# Designing a minibinder against a Rieske iron-sulfur subunit

How does a small helical protein hold on to a surface that mixes charged side chains, exposed backbone and nonpolar patches? Covering a polar group costs it its water, and the binder has to offer something in return. Our target, the Rieske iron-sulfur subunit of the cytochrome bc1 complex from Actinomycetota, presents such a surface across a set of strands and loops.

Target sequence: MGKFNRRTFLAFVSALIPSALLGKAEAAASPYGSFLAKSTAIKLGQTQIYGAKDSNGRSFEVVLTRTRTGVTALEGTCTHQGCLVDLKKNSLVCPCHGSVFNPASGAVIMGPNGSSKSSIKPLTKYKVTEKSGKIYIK

Starting binder, 78 residues: MSRAEEQLYRFMILHVLRRYRERFGGDPREYLRSFAERVRGYPSELLYRALERLIEEGREITEEVVDRVIEEVYRELQ

Backbone model:
């Protein structure tokens, strides 16, 4: 069985489609920052997690939520010890110590190991721009 | 470090690596560096830096490699 040999050259080559468009500029030098998603990907009240890169090329996860007033963006890194949060129904939950955050505001609902919400900081907020049916992060 | 703490660090590392592969694919070294900085002073800092070094040496990071790294770092912290 010859499965998985299409990636013998190494997985880190293949994420970018189409290669011809990306031959010169990474992350498209948009005045709004890096593209994250189409506006239609996130319905009212819906939360989704995306990969993003900052201006220094640092990769991180960003949590987008569509609210009645727009799209909010949070870093998906727990403020306790840096675990990546998971999306559970109506909350962001850190699987390492059980911290719980509001998915739109980033406010702490429960601190690590059942501690008070004042024991850790809220999730970091980012600004996003929604333009021409697309969501961007700077 | 207790056995429970070792299992937690194992979970944390594999969780980060799995999510990186899902979101970005490719070389996770930049990601591991950023996490090491974020957890400076915790044992996980040493774990992320050790994994970055192993990747730099051409090693594939398997669950067995993660287990070995945790064991080695734990030994260093004693």
């Amino acid at each position: 069985m010859g499965k998985f040999n299409r990636r013998t050259f190494l997985a880190f080559v293949s994420a970018l489609i189409p290669s011809a468009l990306l031959g010169k500029a990474e992350a498209a030098a948009s005045p709004y920052g890096s593209f994250l998603a189409k506006s239609t990907a996130i319905k009212l009240g819906q939360t989704q997690i995306y990969g993003a890169k900052d201006s220094n090329g640092r990769s991180f996860e960003v949590v987008l939520t569509r609210t009645r007033t727009g799209v909010t963006a949070l870093e998906g890194t727990c403020t306790h010890q840096g675990c990546l949060v998971d999306l559970k129904k109506n909350s962001l939950v850190c699987p390492c110590h059980g911290s719980v955050f509001n998915p739109a505001s980033g406010a702490v609902i429960m601190g690590p190991n059942g501690s008070s919400k004042s024991s850790i900081k809220p999730l970091t907020k980012y600004k996003v721009t929604e333009k021409s049916g697309k969501i961007y992060i700077k | 470090m207790s056995r429970a703490e070792e299992q937690l660090y194992r979970f944390m590392i594999l969780h980060v690596l799995r999510r990186y592969r899902e979101r970005f694919g490719g070389d996770p070294r930049e990601y591991l560096r950023s996490f090491a900085e974020r957890v400076r002073g915790y044992p996980s800092e040493l774990l992320y830096r050790a994994l970055e070094r192993l990747i730099e040496e051409g090693r594939e990071i398997t669950e067995e490699v993660v287990d070995r790294v945790i064991e080695e770092v734990y030994r260093e912290l004693q």

All structures and binding outcomes here are computed rather than measured. Each trial makes substitutions in the baseline, the best design so far. Substitutions always belong to the binder, and target residues are labelled as such.

## Trial 1: E30Q and R38E

Both positions lie in helix 2. E30 rests against target R58 and hydrogen-bonds to target S59, while R38 touches target T77 and forms a salt bridge with target E75.

The prediction for this pair is that binding falls sharply. No reliable bound arrangement emerges. Reversing the charge at 38 plausibly turns attraction to target E75 into repulsion, though E30Q may contribute.

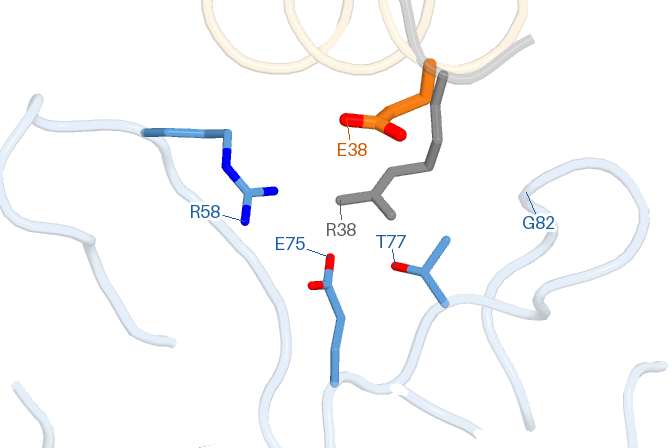
R38E on the baseline's pose near target E75 and T77, with the old side chain gray, the new one orange and target residues blue. Each close-up shows one of several predicted models, with close polar atoms joined by dashes; only those that persist from model to model count as bonds in the text.

## Trial 2: H15R and F35L

H15, in helix 1, sits against target L84 and P95 and hydrogen-bonds to target D86 and the L84 backbone. F35, in helix 2, covers target G82 and L84.

With these substitutions, the binder is predicted to grip much less well. R15 makes a salt bridge with target D86 but loses histidine's other contacts, and L35 only grazes target G82. Binder F11 also leaves target P95 and C96. A new ion pair apparently cannot make up for the lost fit.

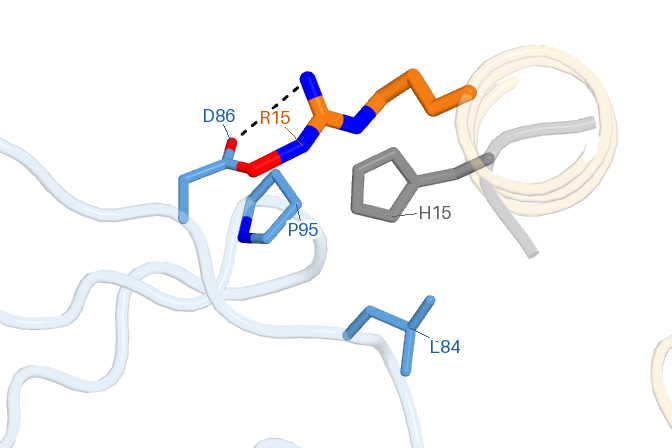
H15R with target L84, D86 and P95.

## Trial 3: R19M and F35I

R19, in helix 1, bridges the target's acidic E61 and D86, lies against its L84 and hydrogen-bonds to its V85 backbone. F35 covers target G82 and L84.

We expect this pair to weaken binding greatly. The binder finds no convincing placement. Methionine cannot supply arginine's charge or hydrogen bonds, and isoleucine lacks the broad ring, so either could be responsible.

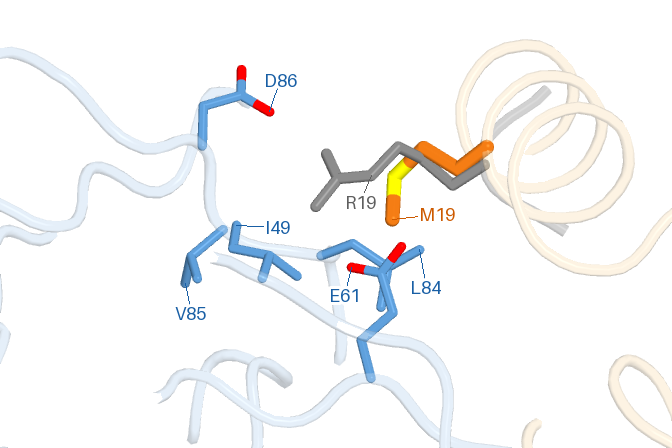
R19M on the baseline's pose, among target E61, L84, V85 and D86.

## Trial 4: P43I

P43 lies in the loop after helix 2 and has no lasting contact with the target.

The call for P43I is that predicted binding goes up. I43 only brushes target Q81, but binder Y20 now meets target E61 and L84, and binder S34 replaces Y31 against target S59. Removing proline's backbone constraint may let the helices settle differently. P43I joins the baseline.

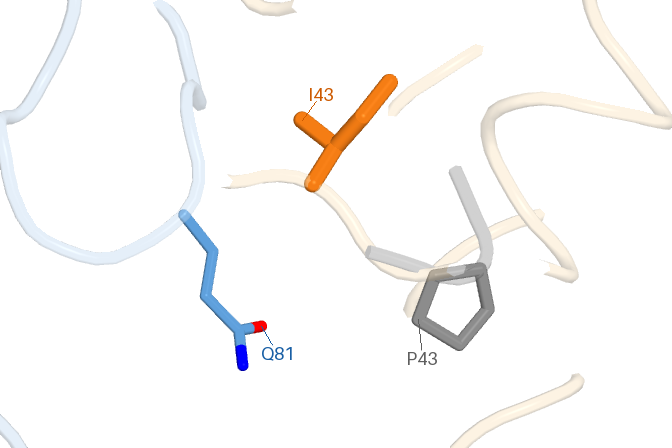
P43I near target Q81, with the old binder laid onto the new pose.

## Trial 5: M12L and R23W

In helix 1, M12 nestles against target C83 and C96. R23 lies across target I49 and G51 and pairs with target E61.

This variant has a far poorer predicted grip, and its position on the target is uncertain. Tryptophan removes a salt bridge and adds bulk, while branched leucine may fit the cysteines less well than flexible methionine. We cannot separate these effects.

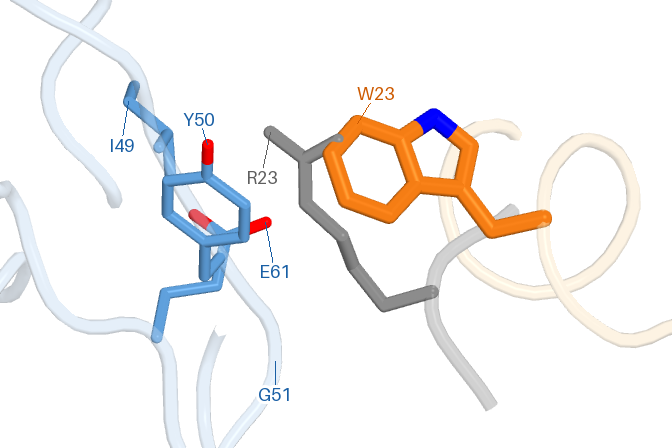
R23W on the baseline's pose, near target I49, Y50, G51 and E61.

## Trial 6: H15M

H15 now changes alone. Its ring contacts target L84 and P95, and it hydrogen-bonds to target D86 and the L84 backbone.

H15M is expected to weaken binding. Methionine touches target C83 and L84, but both hydrogen bonds and the contact with target P95 disappear. Nonpolar contact alone seems a poor replacement for a ring that both fits and bonds.

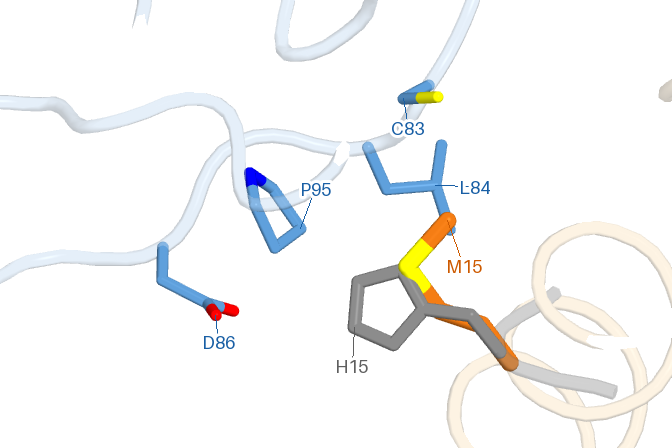
H15M with target C83, L84, D86 and P95.

## Trial 7: E37R and I43V

E37, in helix 2, lies against target R58, and loop residue I43 skims target Q81.

For this pair, computed binding is down. V43 makes fuller contact with target Q81, while R37 stays against target R58 and brings two positive charges together. Repulsion is a likely cause, although the valine's share is unknown.

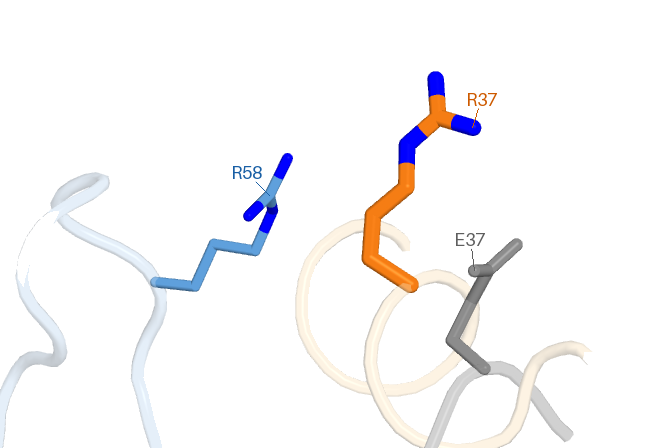
E37R beside target R58.

## Trial 8: V16A, F35Y and A50V

V16 in helix 1 and F35 in helix 2 both contact target L84. A50, in helix 3, makes no steady contact.

With all three, the modelled binder grips better. Y35 stays on target L84 and adds a hydrogen bond to the target's G82 backbone. A16 scarcely reaches target L84, and V50 remains off the interface. Binder Y20 trades its contact with target E61 for a hydrogen bond to the target's S59 backbone.

Keeping the ring while adding a hydroxyl is an appealing explanation, but no substitution is isolated. All three are carried forward.

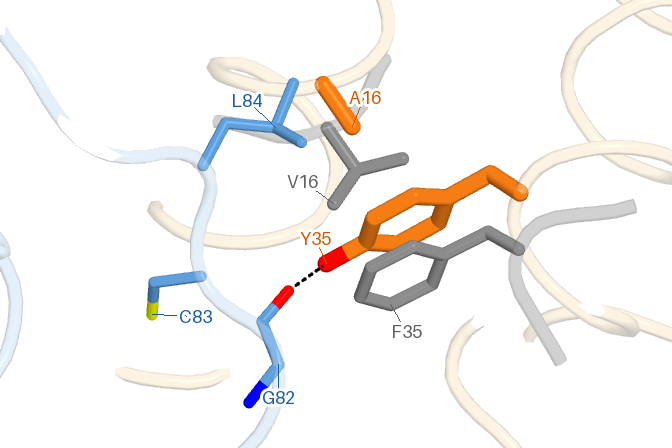
F35Y and V16A around target G82, C83 and L84.

## Trial 9: E60H

Binder E60 is a loop residue without a regular partner on the target.

E60H is predicted to leave binding about the same. Histidine finds no partner either, which probably explains the indifference. The baseline keeps E60.

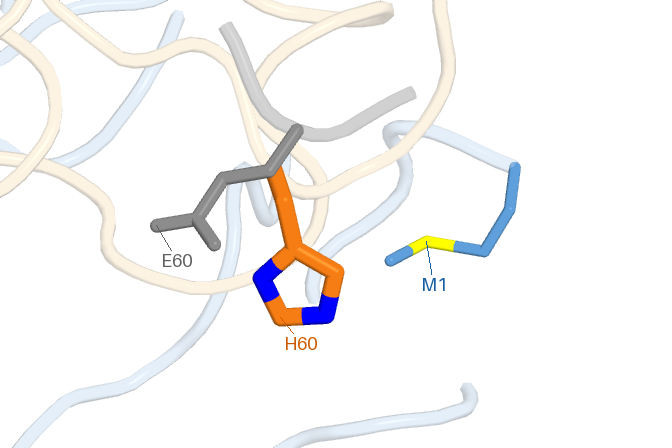
E60H with target M1.

## Trial 10: H15D, F24T and E37K

H15 bonds to target L84 and D86. F24, at the end of helix 1, covers target G51 and S59, and E37 adjoins target R58.

Here the prediction is that binding drops. D15 hardly touches target L84, T24 loses hold of the target, and K37 puts a positive charge beside target R58. Lost ring contacts and mismatched charges could each contribute.

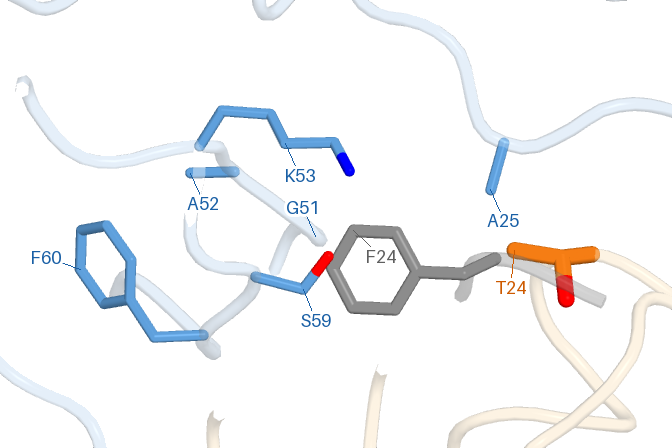
F24T near target G51, A52, S59 and F60.

## Trial 11: R29Y, R33L and E60D

In helix 2, R29 has no stable target contact and R33 just reaches target R58. Binder E60 is off the interface.

The predicted grip becomes weaker. L33 now rests on target R58, while Y29 and D60 make no lasting contacts. The contacts do not explain this loss.

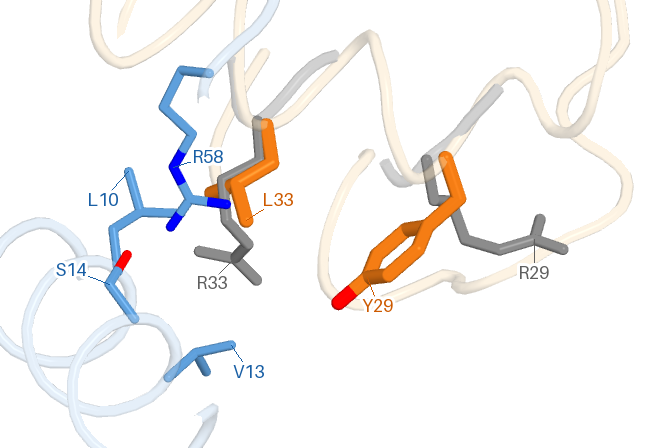
R33L and R29Y with target L10, V13, S14 and R58, the old binder laid onto the new pose.

## Trial 12: E57Q

E57 sits in a binder loop, away from the target.

We expect essentially unchanged binding from E57Q. Glutamine also makes no contact, so this charge seems to matter little. The baseline stays as it is.

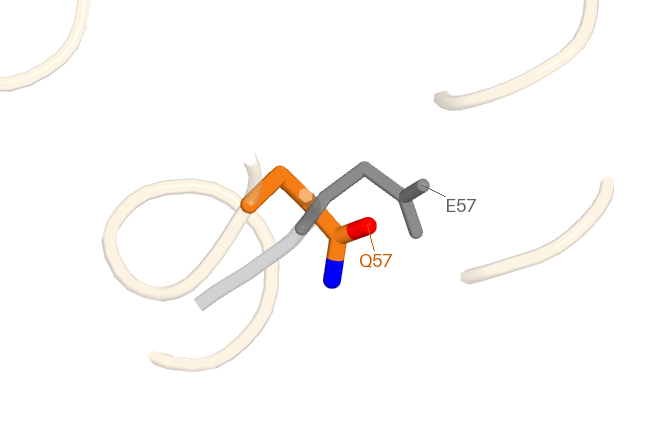
E57Q, with no target residue close enough to be drawn.

## Trial 13: S34Q

S34, in helix 2, fits against target R58 and S59 and hydrogen-bonds to the latter's backbone.

The call for S34Q is a steep fall in predicted binding. Glutamine touches target R58 but loses target S59. Binder Y20 also loses target S59, and H15 loses its bond to target D86. The longer side chain probably fits poorly against this strand and disturbs the wider interface.

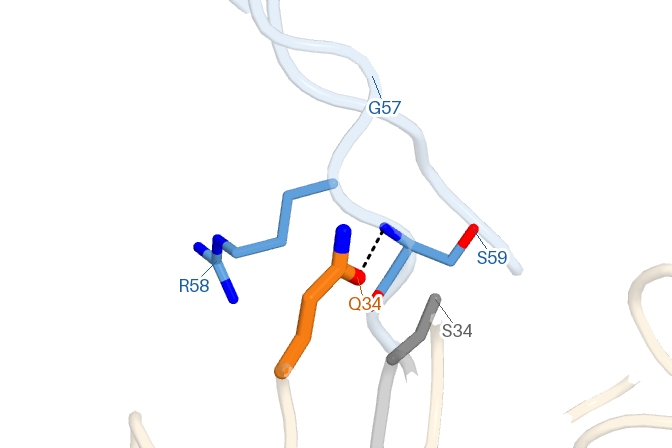
S34Q beside target G57, R58 and S59.

## Trial 14: R19W, F24L and G26K

R19 links target E61 and D86, F24 covers target G51 and S59, and loop residue G26 has no steady contact.

Together, these give a much weaker predicted grip, with no dependable bound structure. As in trial 3, losing R19 may strand the target's acids, but the smaller residue at 24 and the loss of a flexible glycine could also matter.

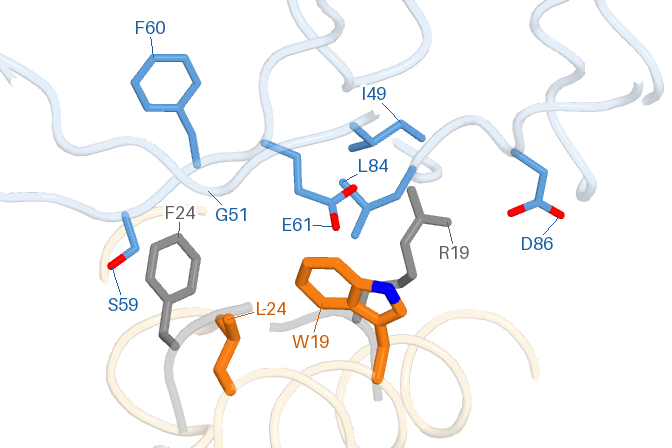
R19W and F24L on the baseline's pose, near target G51, S59, E61, L84 and D86.

## Trial 15: H15A, R23F and E57L

H15 bonds to target L84 and D86, R23 touches target I49 and pairs with target E61, and E57 is off the interface.

This combination is expected to weaken binding severely. A15 loses contact, and L57 makes none. F23 spreads over target I49, Y50, G51 and E61 but cannot form the salt bridge. Broader coverage apparently fails to offset the polar interactions lost at 15 and 23.

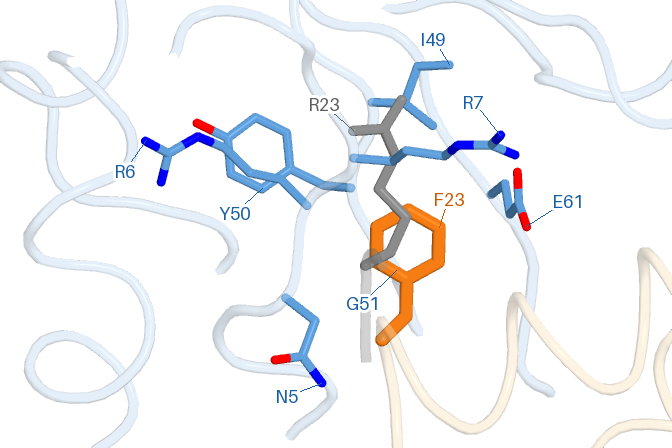
R23F against target I49, Y50, G51 and E61.

## Trial 16: F24Y, S34D and R38F

F24 covers target G51 and S59, and S34 bonds to the target's S59 backbone. In this baseline, R38 forms salt bridges with target D54 and E75, touches target F60 and hydrogen-bonds to target Y126.

Computed binding is far down. Y24 gains hydrogen bonds to the backbone of target A52 and F60, and D34 adds one to target S59. F38 lies against target R58, E75 and T77 with none of arginine's polar interactions. That loss is the leading suspect, though it is not tested alone.

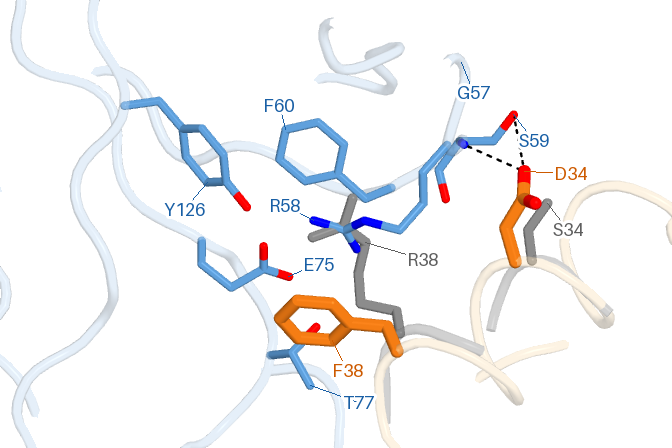
R38F and S34D among target R58, S59, F60, E75, T77 and Y126.

## Trial 17: E6F and S34D

E6, early in helix 1, has no regular target contact. S34 touches target R58 and bonds to the target's S59 backbone.

With this pair, the binder is predicted to grip better. D34 keeps serine's contacts and adds a salt bridge with target R58 and a further hydrogen bond to target S59. F6 stays clear of the target.

A short, acidic side chain plausibly suits this spot, which would place the loss in trial 16 with its other substitutions. Still, E6F could contribute indirectly. Both enter the baseline.

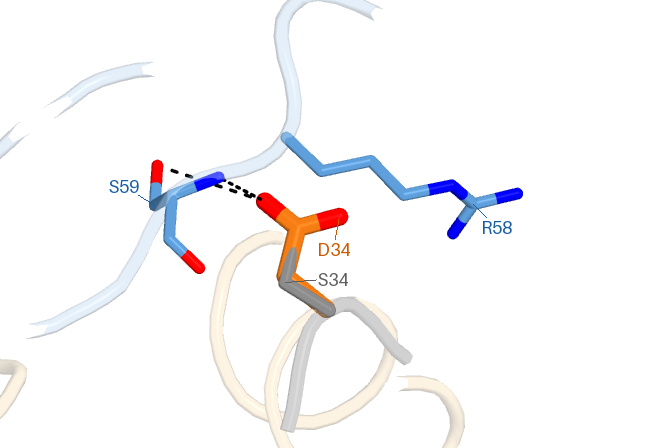
S34D with target R58 and S59.

## Trial 18: R23N and D34N

R23 stretches over target I49, Y50 and G51 and pairs with target E61. D34 pairs with target R58 and bonds to target S59.

We expect these substitutions to weaken binding. N23 retains only a hydrogen bond to target E61, and N34 merely touches target R58. Neutral amides seem unable to replace the salt bridges and the accompanying fit, though the cost at each position is unknown.

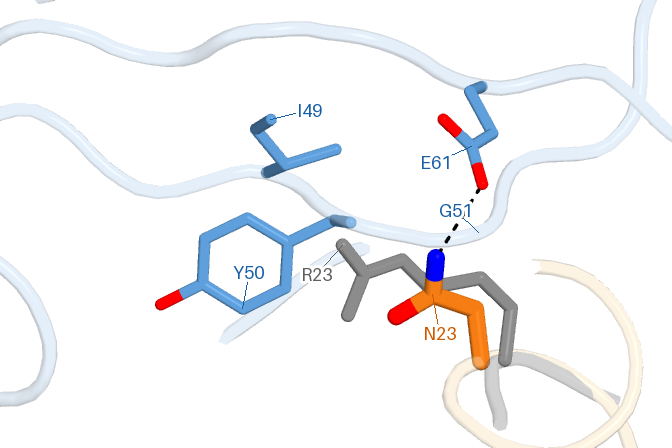
R23N near target I49, Y50, G51 and E61.

## What this target wants from a binder

The best design comes from trial 17 and carries E6F, V16A, S34D, F35Y, P43I and A50V. Its predicted binding is far better than the start's, and its interface is modelled with confidence.

Final binder: MSRAEFQLYRFMILHALRRYRERFGGDPREYLRDYAERVRGYISELLYRVLERLIEEGREITEEVVDRVIEEVYRELQ

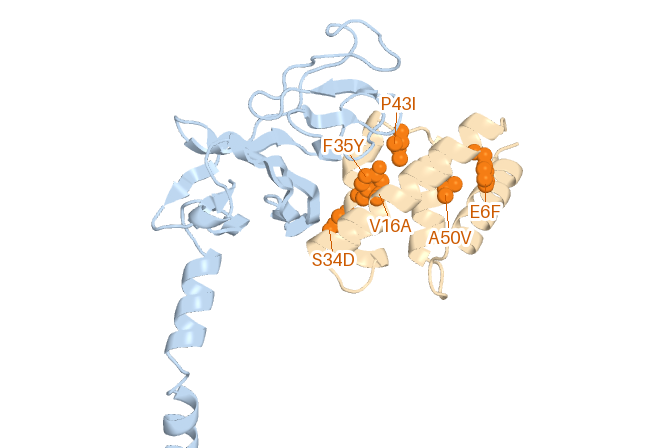
The final complex, with the target pale blue, the binder pale orange and side chains that differ from the start as orange spheres.

Along helix 1, the predictions favor nonpolar L8, F11 and M12 against the target's C83 and its P95 to H97 loop. They favor histidine at 15, which combines ring contact with hydrogen bonds, and arginines at 19 and 23, facing target D86 and E61. Aromatic Y20 and F24 cover target L84, S59 and G51.

Along helix 2, they favor a short acid at 34 for target R58 and S59, tyrosine at 35 for target L84 and the G82 backbone, and arginine at 38 for target D54 and E75. V39 and Y42 meet the target loop around G82, and isoleucine is preferred to proline at 43.

The predictions argue against replacing H15 or the interface arginines, putting glutamine at 34, or placing a positive charge at 37 beside target R58. Much of this evidence comes from grouped substitutions, so single-position preferences remain tentative. Overall, the favored designs cover the target's nonpolar patches while giving its charges and exposed backbone suitable partners.